Fitting a nanobody to segregation and condensation protein B

The surface covered by this nanobody is a patch of short helical stretches and neighbouring loops on segregation and condensation protein B from Campylobacterales. It offers an aromatic ring, lysine side chains and several backbone groups free to form hydrogen bonds. Every structure and binding effect here is a computed estimate, and none has been measured.

The target sequence is MNDEEINIMVLLLAISKMENNETLKDVMFQLENAGAFSLKESKKLIKELKNNKLIIDDKLSFSGIQKAKEAEKFFKI

The starting nanobody is EVQLVESGGGLVQPGGSLRLSCAASGFTFSSAIIAWFRQAPGKEREFVAESFSEDDTVYGASVVGRFTMSRDDSKNTVYLQMNSLRAEDTAVYYCAAMTSSTGPNSGGYWGQGTLVTVSS

Structure prediction before any mutation:
């Protein structure tokens, strides 16, 4: 599994835990502040998630939610 | 008022086929994403399929090749054609929708479900 695939899982998991008053930008800042990856990397990955329809209208699609659940299981051992 | 009403569930033998329908109202259907989920007794709800448009659908790994989801935007209806049914397909099947006004992580709108039983 490459770094991009890992970062996608991290991003999906972070989005799945968004509060109603948070935006995708809030999530991107949180990830950069935590040292996960840069805002630039987040913007690239979000574009990819939108292209694959895991994000629709700045929120997870049903398949996006499913992928986030898979990421949660992958990281929580 | 948003409504999703599933129908077409019933008892079917292994190897058989069944077609489910979900009639939708109360939102702009053509711009909504629609999905099928299922839940067997004692199990977590499982993703089955999601339609983004009449020609754009994704499937869960357990049903790919056996189930086909379609939608008819003119009738505000989605369908799930289930072929080569197995005992493990026994579940309550739910239709779900998200619209442009659905909040992040709100879970969307859900129907009451229709029971499919695969048994000899």
């Amino acid at each position: 599994m490459n770094d991009e695939e890992i970062n996608i899982m991290v991003l999906l998991l972070a989005i799945s835990k968004m509060e109603n008053n948070e935006t995708l930008k809030d999530v991107m800042f949180q990830l950069e502040n935590a040292g996960a990856f840069s805002l630039k990397e987040s913007k690239k990955l979000i574009k990819e998630l939108k292209n694959n329809k895991l994000i629709i209208d700045d929120k997870l699609s049903f398949s996006g939610i499913q992928k986030a659940k898979e990421a949660e299981k992958f990281f929580k051992i | 008022e948003v409504q999703l009403v599933e129908s077409g569930g019933g008892l079917v033998q292994p190897g058989g086929s069944l077609r489910l329908s979900c009639a939708a109202s109360g939102f702009t259907f053509s711009s909504a994403i629609i999905a099928w989920f299922r839940q067997a007794p004692g199990k977590e709800r499982e993703f089955v399929a999601e339609s983004f448009s009449e020609d754009d659908t994704v499937y869960g790994a357990s049903v790919v090749g056996r189930f086909t989801m379609s939608r008819d935007d003119s009738k505000n209806t989605v369908y799930l054609q289930m072929n080569s049914l197995r005992a493990e397909d026994t579940a309550v099947y739910y239709c779900a929708a998200m619209t442009s006004s659905t909040g992040p992580n709100s879970g969307g709108y859900w129907g009451q479900g229709t029971l499919v039983t695969v048994s000899s």

Positions run sequentially along each chain, without antibody numbering. At the start, binder I33, A35, F37, E50, A96 and M98 surround target F62. Binder F52 and D56 meet target K53, while the binder's CDR3 loop hydrogen bonds to target K59 and to the backbone of target I15, S16 and M18. Each trial makes substitutions in the incumbent, the best design so far.

Is E to K at position 50, with N to R at position 105, an improvement or a regression? A large predicted regression, with no reliable binding pose. In the incumbent, E50 in CDR2 hydrogen bonds to target S63 and the backbone of F62 and S63, while N105 in CDR3 bonds to the backbone of target I15, S16 and M18. Lysine cannot accept hydrogen bonds as glutamate does, but this trial alone cannot separate the two changes.

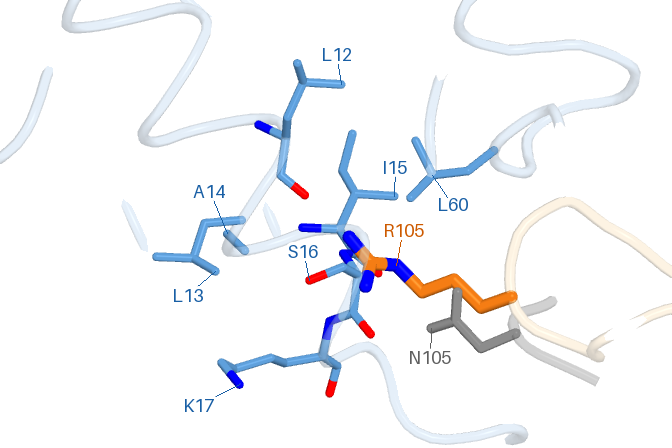
N to R at position 105, overlaid on the incumbent's pose near target I15, S16 and K17, with the old side chain gray, the new one orange and target residues blue. Dashes in these pictures mark polar contacts in a single prediction; the text follows the consensus of the predictions, so the two can differ.

How does F to Y at position 52 stack up against the incumbent? Far behind in predicted binding, and without a dependable pose. F52 in CDR2 rests against target K53, I56 and S61. Tyrosine adds only a hydroxyl, which suggests that this spot lacks room or a partner for a polar tip.

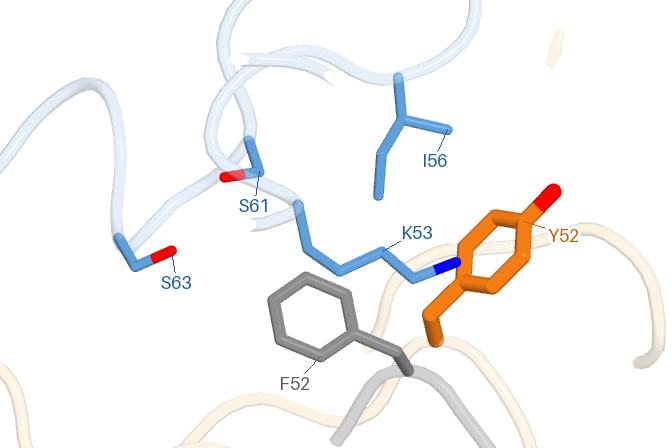
F to Y at position 52, beside target K53, I56, S61 and S63.

Does I to R at position 33, with S to G at position 100, compromise binding? Yes, the prediction is worse. I33 in CDR1 lies against target S61 and F62, whereas arginine meets I56 instead. Glycine gives up the backbone hydrogen bond from S100 to target K59. Binder T99 also loses its bond to K59, and N105 lets go of target S16, so CDR3 may have loosened, through either substitution.

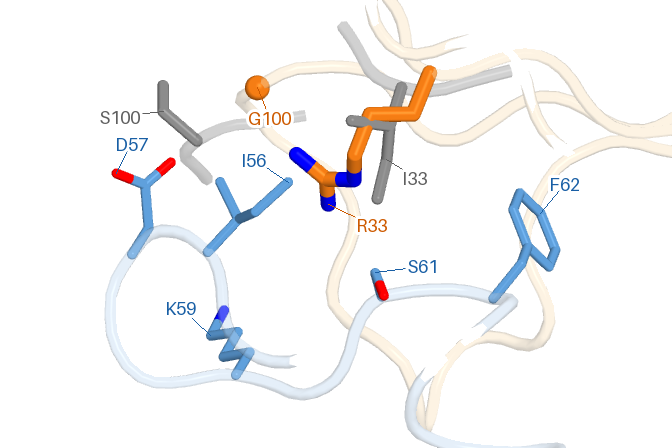
I to R at position 33 and S to G at position 100, with target I56, K59, S61 and F62.

Would T to I at position 102, with N to E at position 105, outcompete the incumbent? No, it is predicted to lose heavily, and no convincing pose emerges. The backbone of T102 bonds to target K59, and isoleucine might shift that part of CDR3. Glutamate lacks the amide hydrogens that N105 can offer to target backbone carbonyls. Either could be responsible.

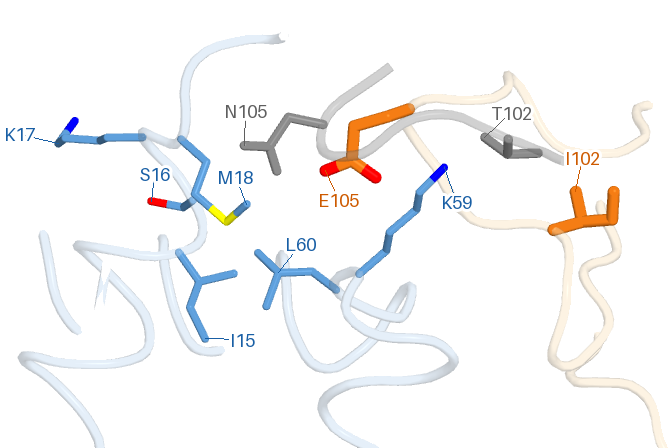
T to I at position 102 and N to E at position 105, near target I15, S16, M18 and K59.

Is A to W at position 96, with G to L at position 107, a gain or a loss? Seemingly a large loss, as the predicted complex becomes uncertain. At the two ends of CDR3, A96 touches target F62 and G107 only grazes it. Both substitutions add bulk, plausibly filling the space that the target's ring needs.

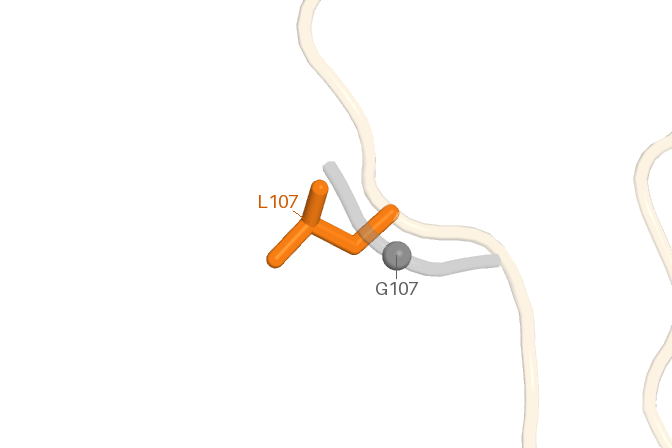
G to L at position 107, overlaid on the incumbent's pose, with no target residue near enough to draw.

Does F to D at position 52, with M to Y at position 98, gain or lose affinity? It is predicted to lose a great deal, and its placement is unreliable. Aspartate removes the ring that covers target K53 and I56, while tyrosine puts a rigid ring where the flexible M98 of CDR3 meets target S61 and F62. Lost packing and crowding are both possible causes.

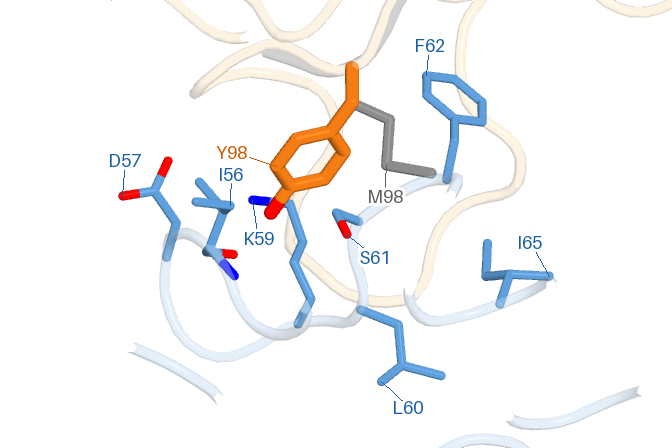
M to Y at position 98, overlaid on the incumbent's pose near target L60, S61 and F62.

Is N to R at position 105, on its own, an improvement or a regression? Neither: it is predicted to perform on par, and the incumbent stays. Arginine trades the asparagine's backbone hydrogen bonds for contact with target M18 and a salt bridge to E19, while binder P104 gains contact with target N20. The exchange appears even, which points to the lysine at position 50 as the likelier cause of the first trial's loss.

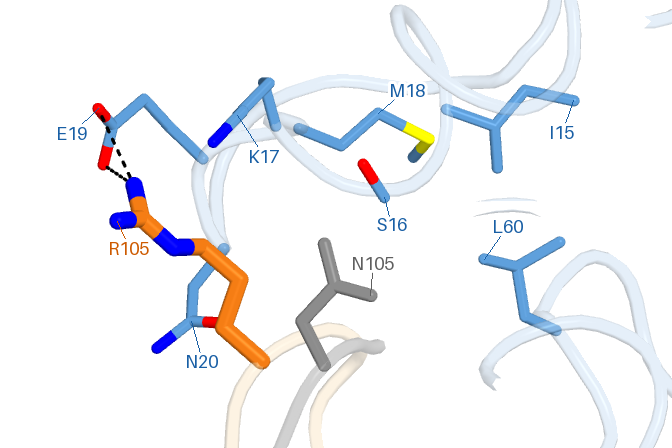
N to R at position 105, beside target S16, M18, E19 and N20.

How does S to Y at position 100, with N to I at position 105, compare? It falls far behind in the prediction, with no trustworthy pose. Tyrosine adds bulk where the backbone of S100 bonds to target K59. Isoleucine can form neither asparagine's hydrogen bonds nor arginine's salt bridge, though its share of the loss is unknown.

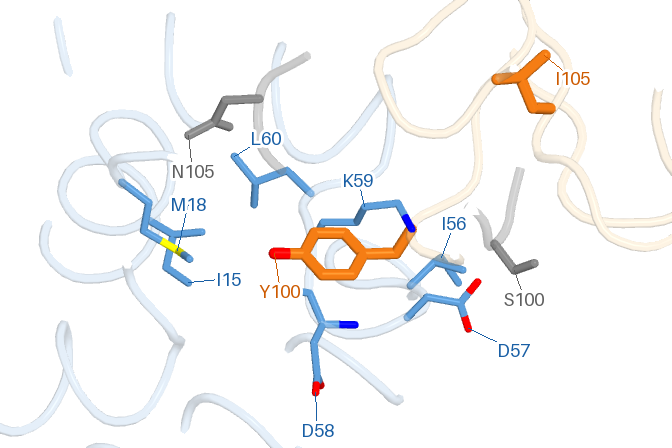
S to Y at position 100 and N to I at position 105, overlaid on the incumbent's pose near target I15, M18, D57 and K59.

Does I to T at position 33 compromise binding? No, predicted binding improves, and this variant becomes the incumbent. Where isoleucine presses on target S61 and F62, threonine only brushes I56 and F62. Binder F47 also loses contact with target S63, and E50 with S61. These losses do not explain the gain, although a smaller, more polar residue may sit more comfortably here.

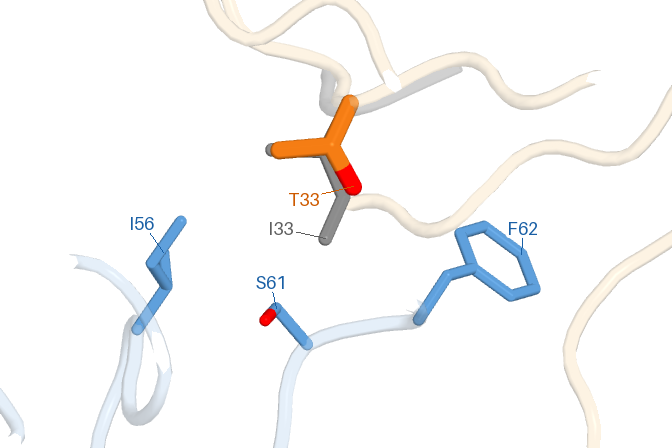
I to T at position 33, with target I56, S61 and F62.

Would A to L at position 97, with S to D at position 100, outcompete the new incumbent? No, it is expected to lose badly and has no credible pose. A97 only skims target F62, and S100 now just grazes target D57 and K59. Leucine could distort the base of CDR3, or aspartate could be repelled by D57.

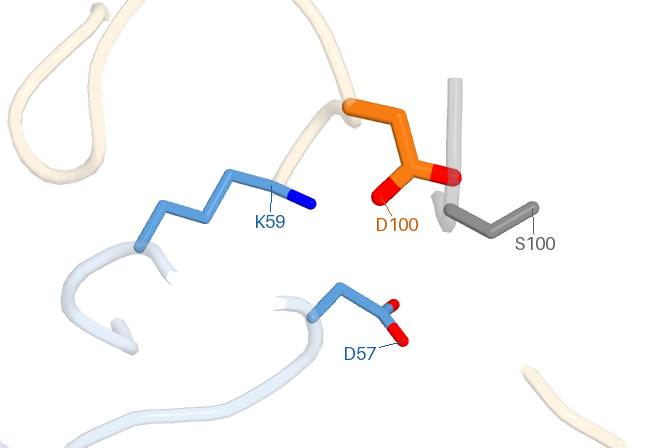
S to D at position 100, overlaid on the incumbent's pose near target D57 and K59.

Is A to L at position 35 a gain or a loss? A large predicted loss, leaving the pose in doubt. A35 in CDR1 lies directly against target F62. Leucine is hydrophobic too, so the likely problem is size: alanine leaves a hollow for the ring, and leucine would fill it.

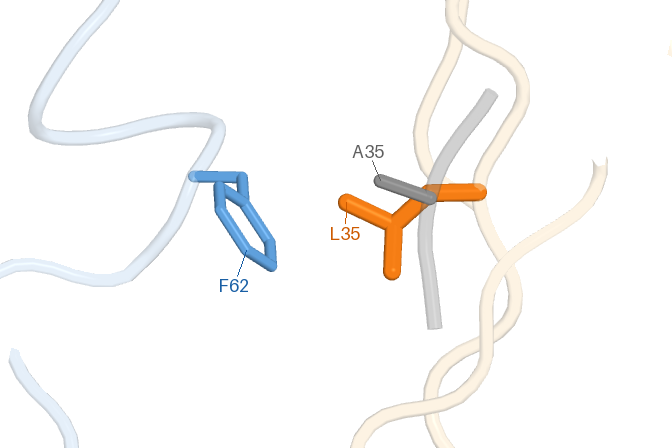
A to L at position 35, next to target F62.

Does M to S at position 98 gain or lose affinity? Predicted affinity drops sharply. Both side chains touch target F62, so the contacts alone do not explain the drop. The much shorter serine presumably covers less of the ring.

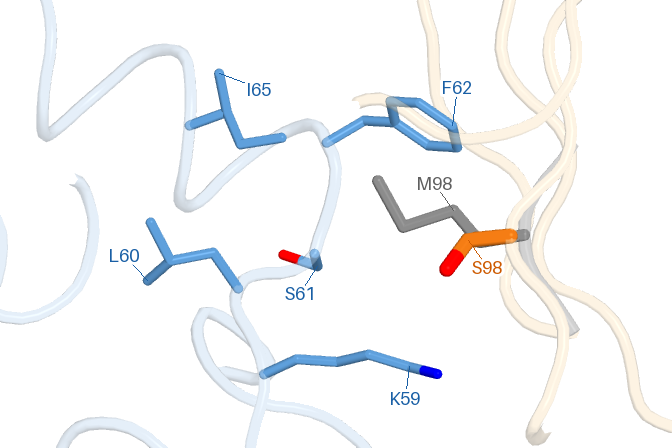
M to S at position 98, near target L60, S61, F62 and I65.

Is A to Y at position 35, with F to H at position 52, an improvement or a regression? A large predicted regression, with no settled pose. Tyrosine is even bulkier than leucine beside target F62, and histidine offers target K53 and I56 a smaller, more polar ring. Both positions have already proved sensitive alone, so either could account for it.

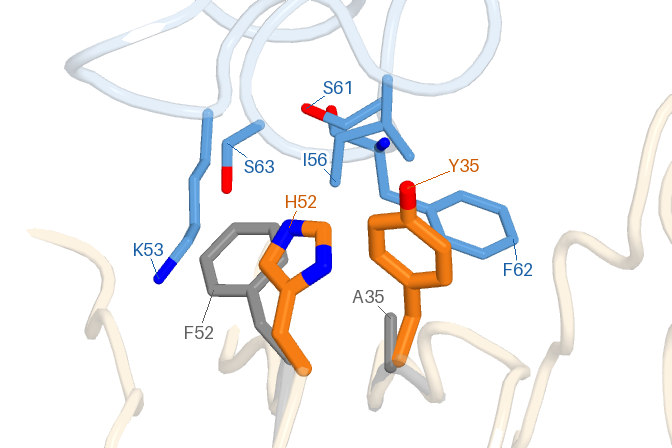
A to Y at position 35 and F to H at position 52, overlaid on the incumbent's pose near target K53, I56 and F62.

How does T to N at position 33, with M to Q at position 98, stack up? It comes out ahead in the prediction, and both substitutions are carried forward. Asparagine keeps threonine's light touch on target I56 and F62 and also brushes S61. Glutamine, about as long as methionine, still lies against target F62 while adding contact with S61 and a hydrogen bond to the L60 backbone. That bond is an appealing explanation, but neither change is tested alone.

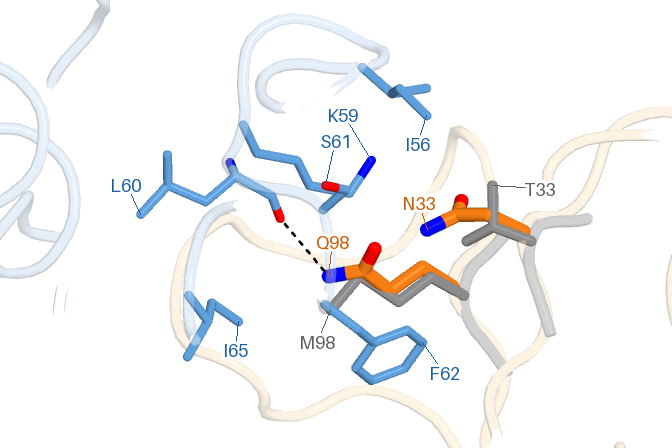
T to N at position 33 and M to Q at position 98, with target I56, L60, S61 and F62.

Does Q to R at position 98, with P to I at position 104, compromise binding? Yes, severely, according to the prediction. Arginine keeps the bond to target L60 and the contact with F62 but loses S61. Isoleucine touches target N20 as well as the M18 that proline meets. Binder F52 gains target S61, and the backbones of S100 and T102 gain bonds to target K59, so the contacts leave the loss unexplained. The added charge or a less rigid loop might matter.

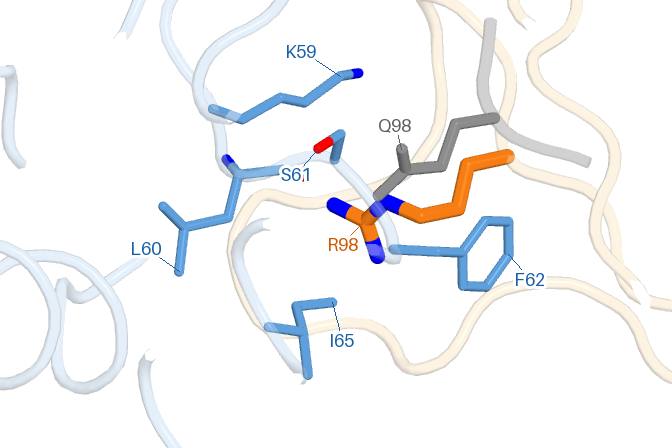
Q to R at position 98, near target K59, L60, S61 and F62.

Would F to S at position 52 outcompete the incumbent? No, it is predicted to lose by a wide margin. Serine leaves target K53 and hardly reaches I56. New contacts from binder F47, E50 and T102 to target S63, S61 and K59, respectively, evidently do not compensate. Taken with the tyrosine result, this suggests the site prefers a large, wholly nonpolar ring.

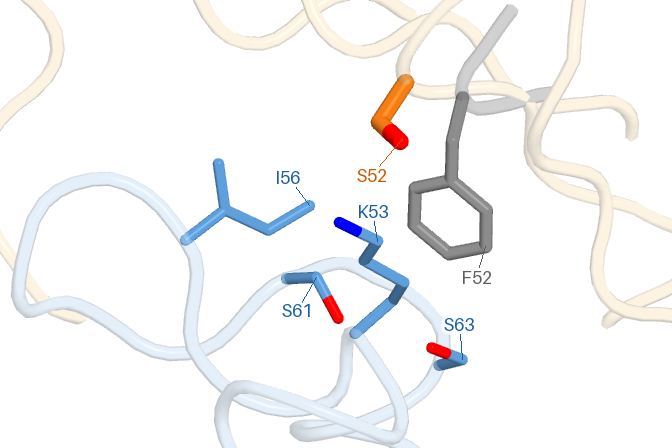
F to S at position 52, beside target K53, I56, S61 and S63.

Is T to Q at position 57, with G to P at position 103, a gain or a loss? A predicted gain, and both substitutions are kept. Neither residue at position 57 in CDR2 makes lasting contact with the target, and proline, like glycine, only grazes target K59. The neighbouring binder P104 now rests against K59. Proline may stiffen CDR3 in a useful shape, but the effect of position 57 cannot be separated out.

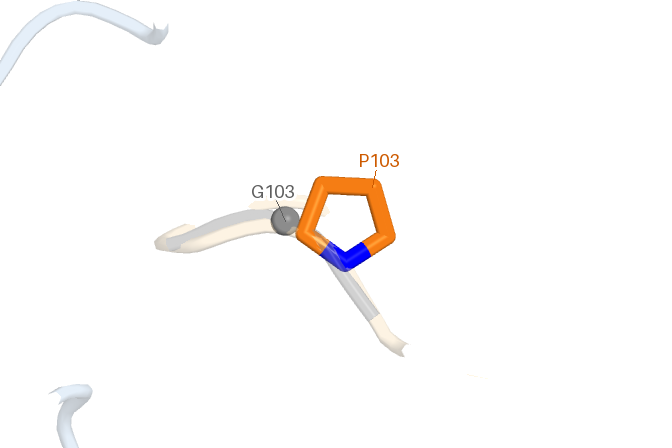
G to P at position 103, with no target residue close enough to be shown.

This last variant is the best overall, with far better predicted binding than the start and a confidently modelled interface. It carries I to N at position 33, T to Q at position 57, M to Q at position 98 and G to P at position 103.

Its sequence is EVQLVESGGGLVQPGGSLRLSCAASGFTFSSANIAWFRQAPGKEREFVAESFSEDDQVYGASVVGRFTMSRDDSKNTVYLQMNSLRAEDTAVYYCAAQTSSTPPNSGGYWGQGTLVTVSS

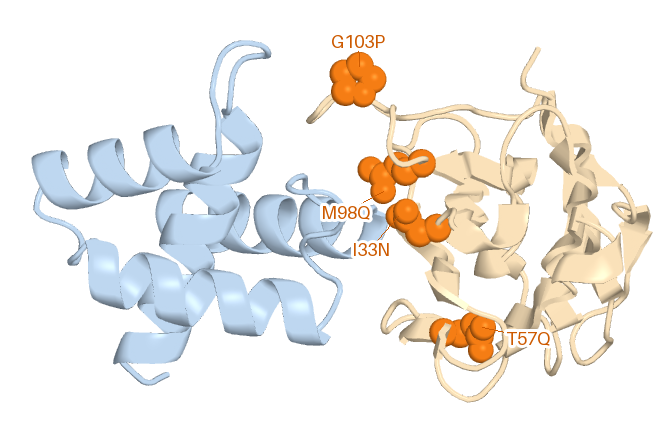
The final complex, with the target pale blue, the binder pale orange and the side chains that differ from the start as orange spheres.

The predictions favor a binder that cradles target F62, with small alanines at positions 35 and 96 and aromatic walls from F37 and F47. They favor E50 for hydrogen bonds to target F62 and S63, and phenylalanine at position 52 over target K53 and I56, beside the salt bridge from binder D56 to K53. Position 33 does well with a modest polar side chain, and position 98 with a glutamine that both covers F62 and bonds to the L60 backbone. In CDR3, the preferred design has T99 and T102 bonding through their backbones to target K59, prolines at 103 and 104, and N105 against the backbone of target I15, S16 and M18, where arginine is a comparable alternative.

The predictions argue against enlarging position 35, shortening position 98 to serine or replacing F52. With less certainty, because these come from paired substitutions, they also discourage a positive charge at position 50 and extra bulk at the base of CDR3.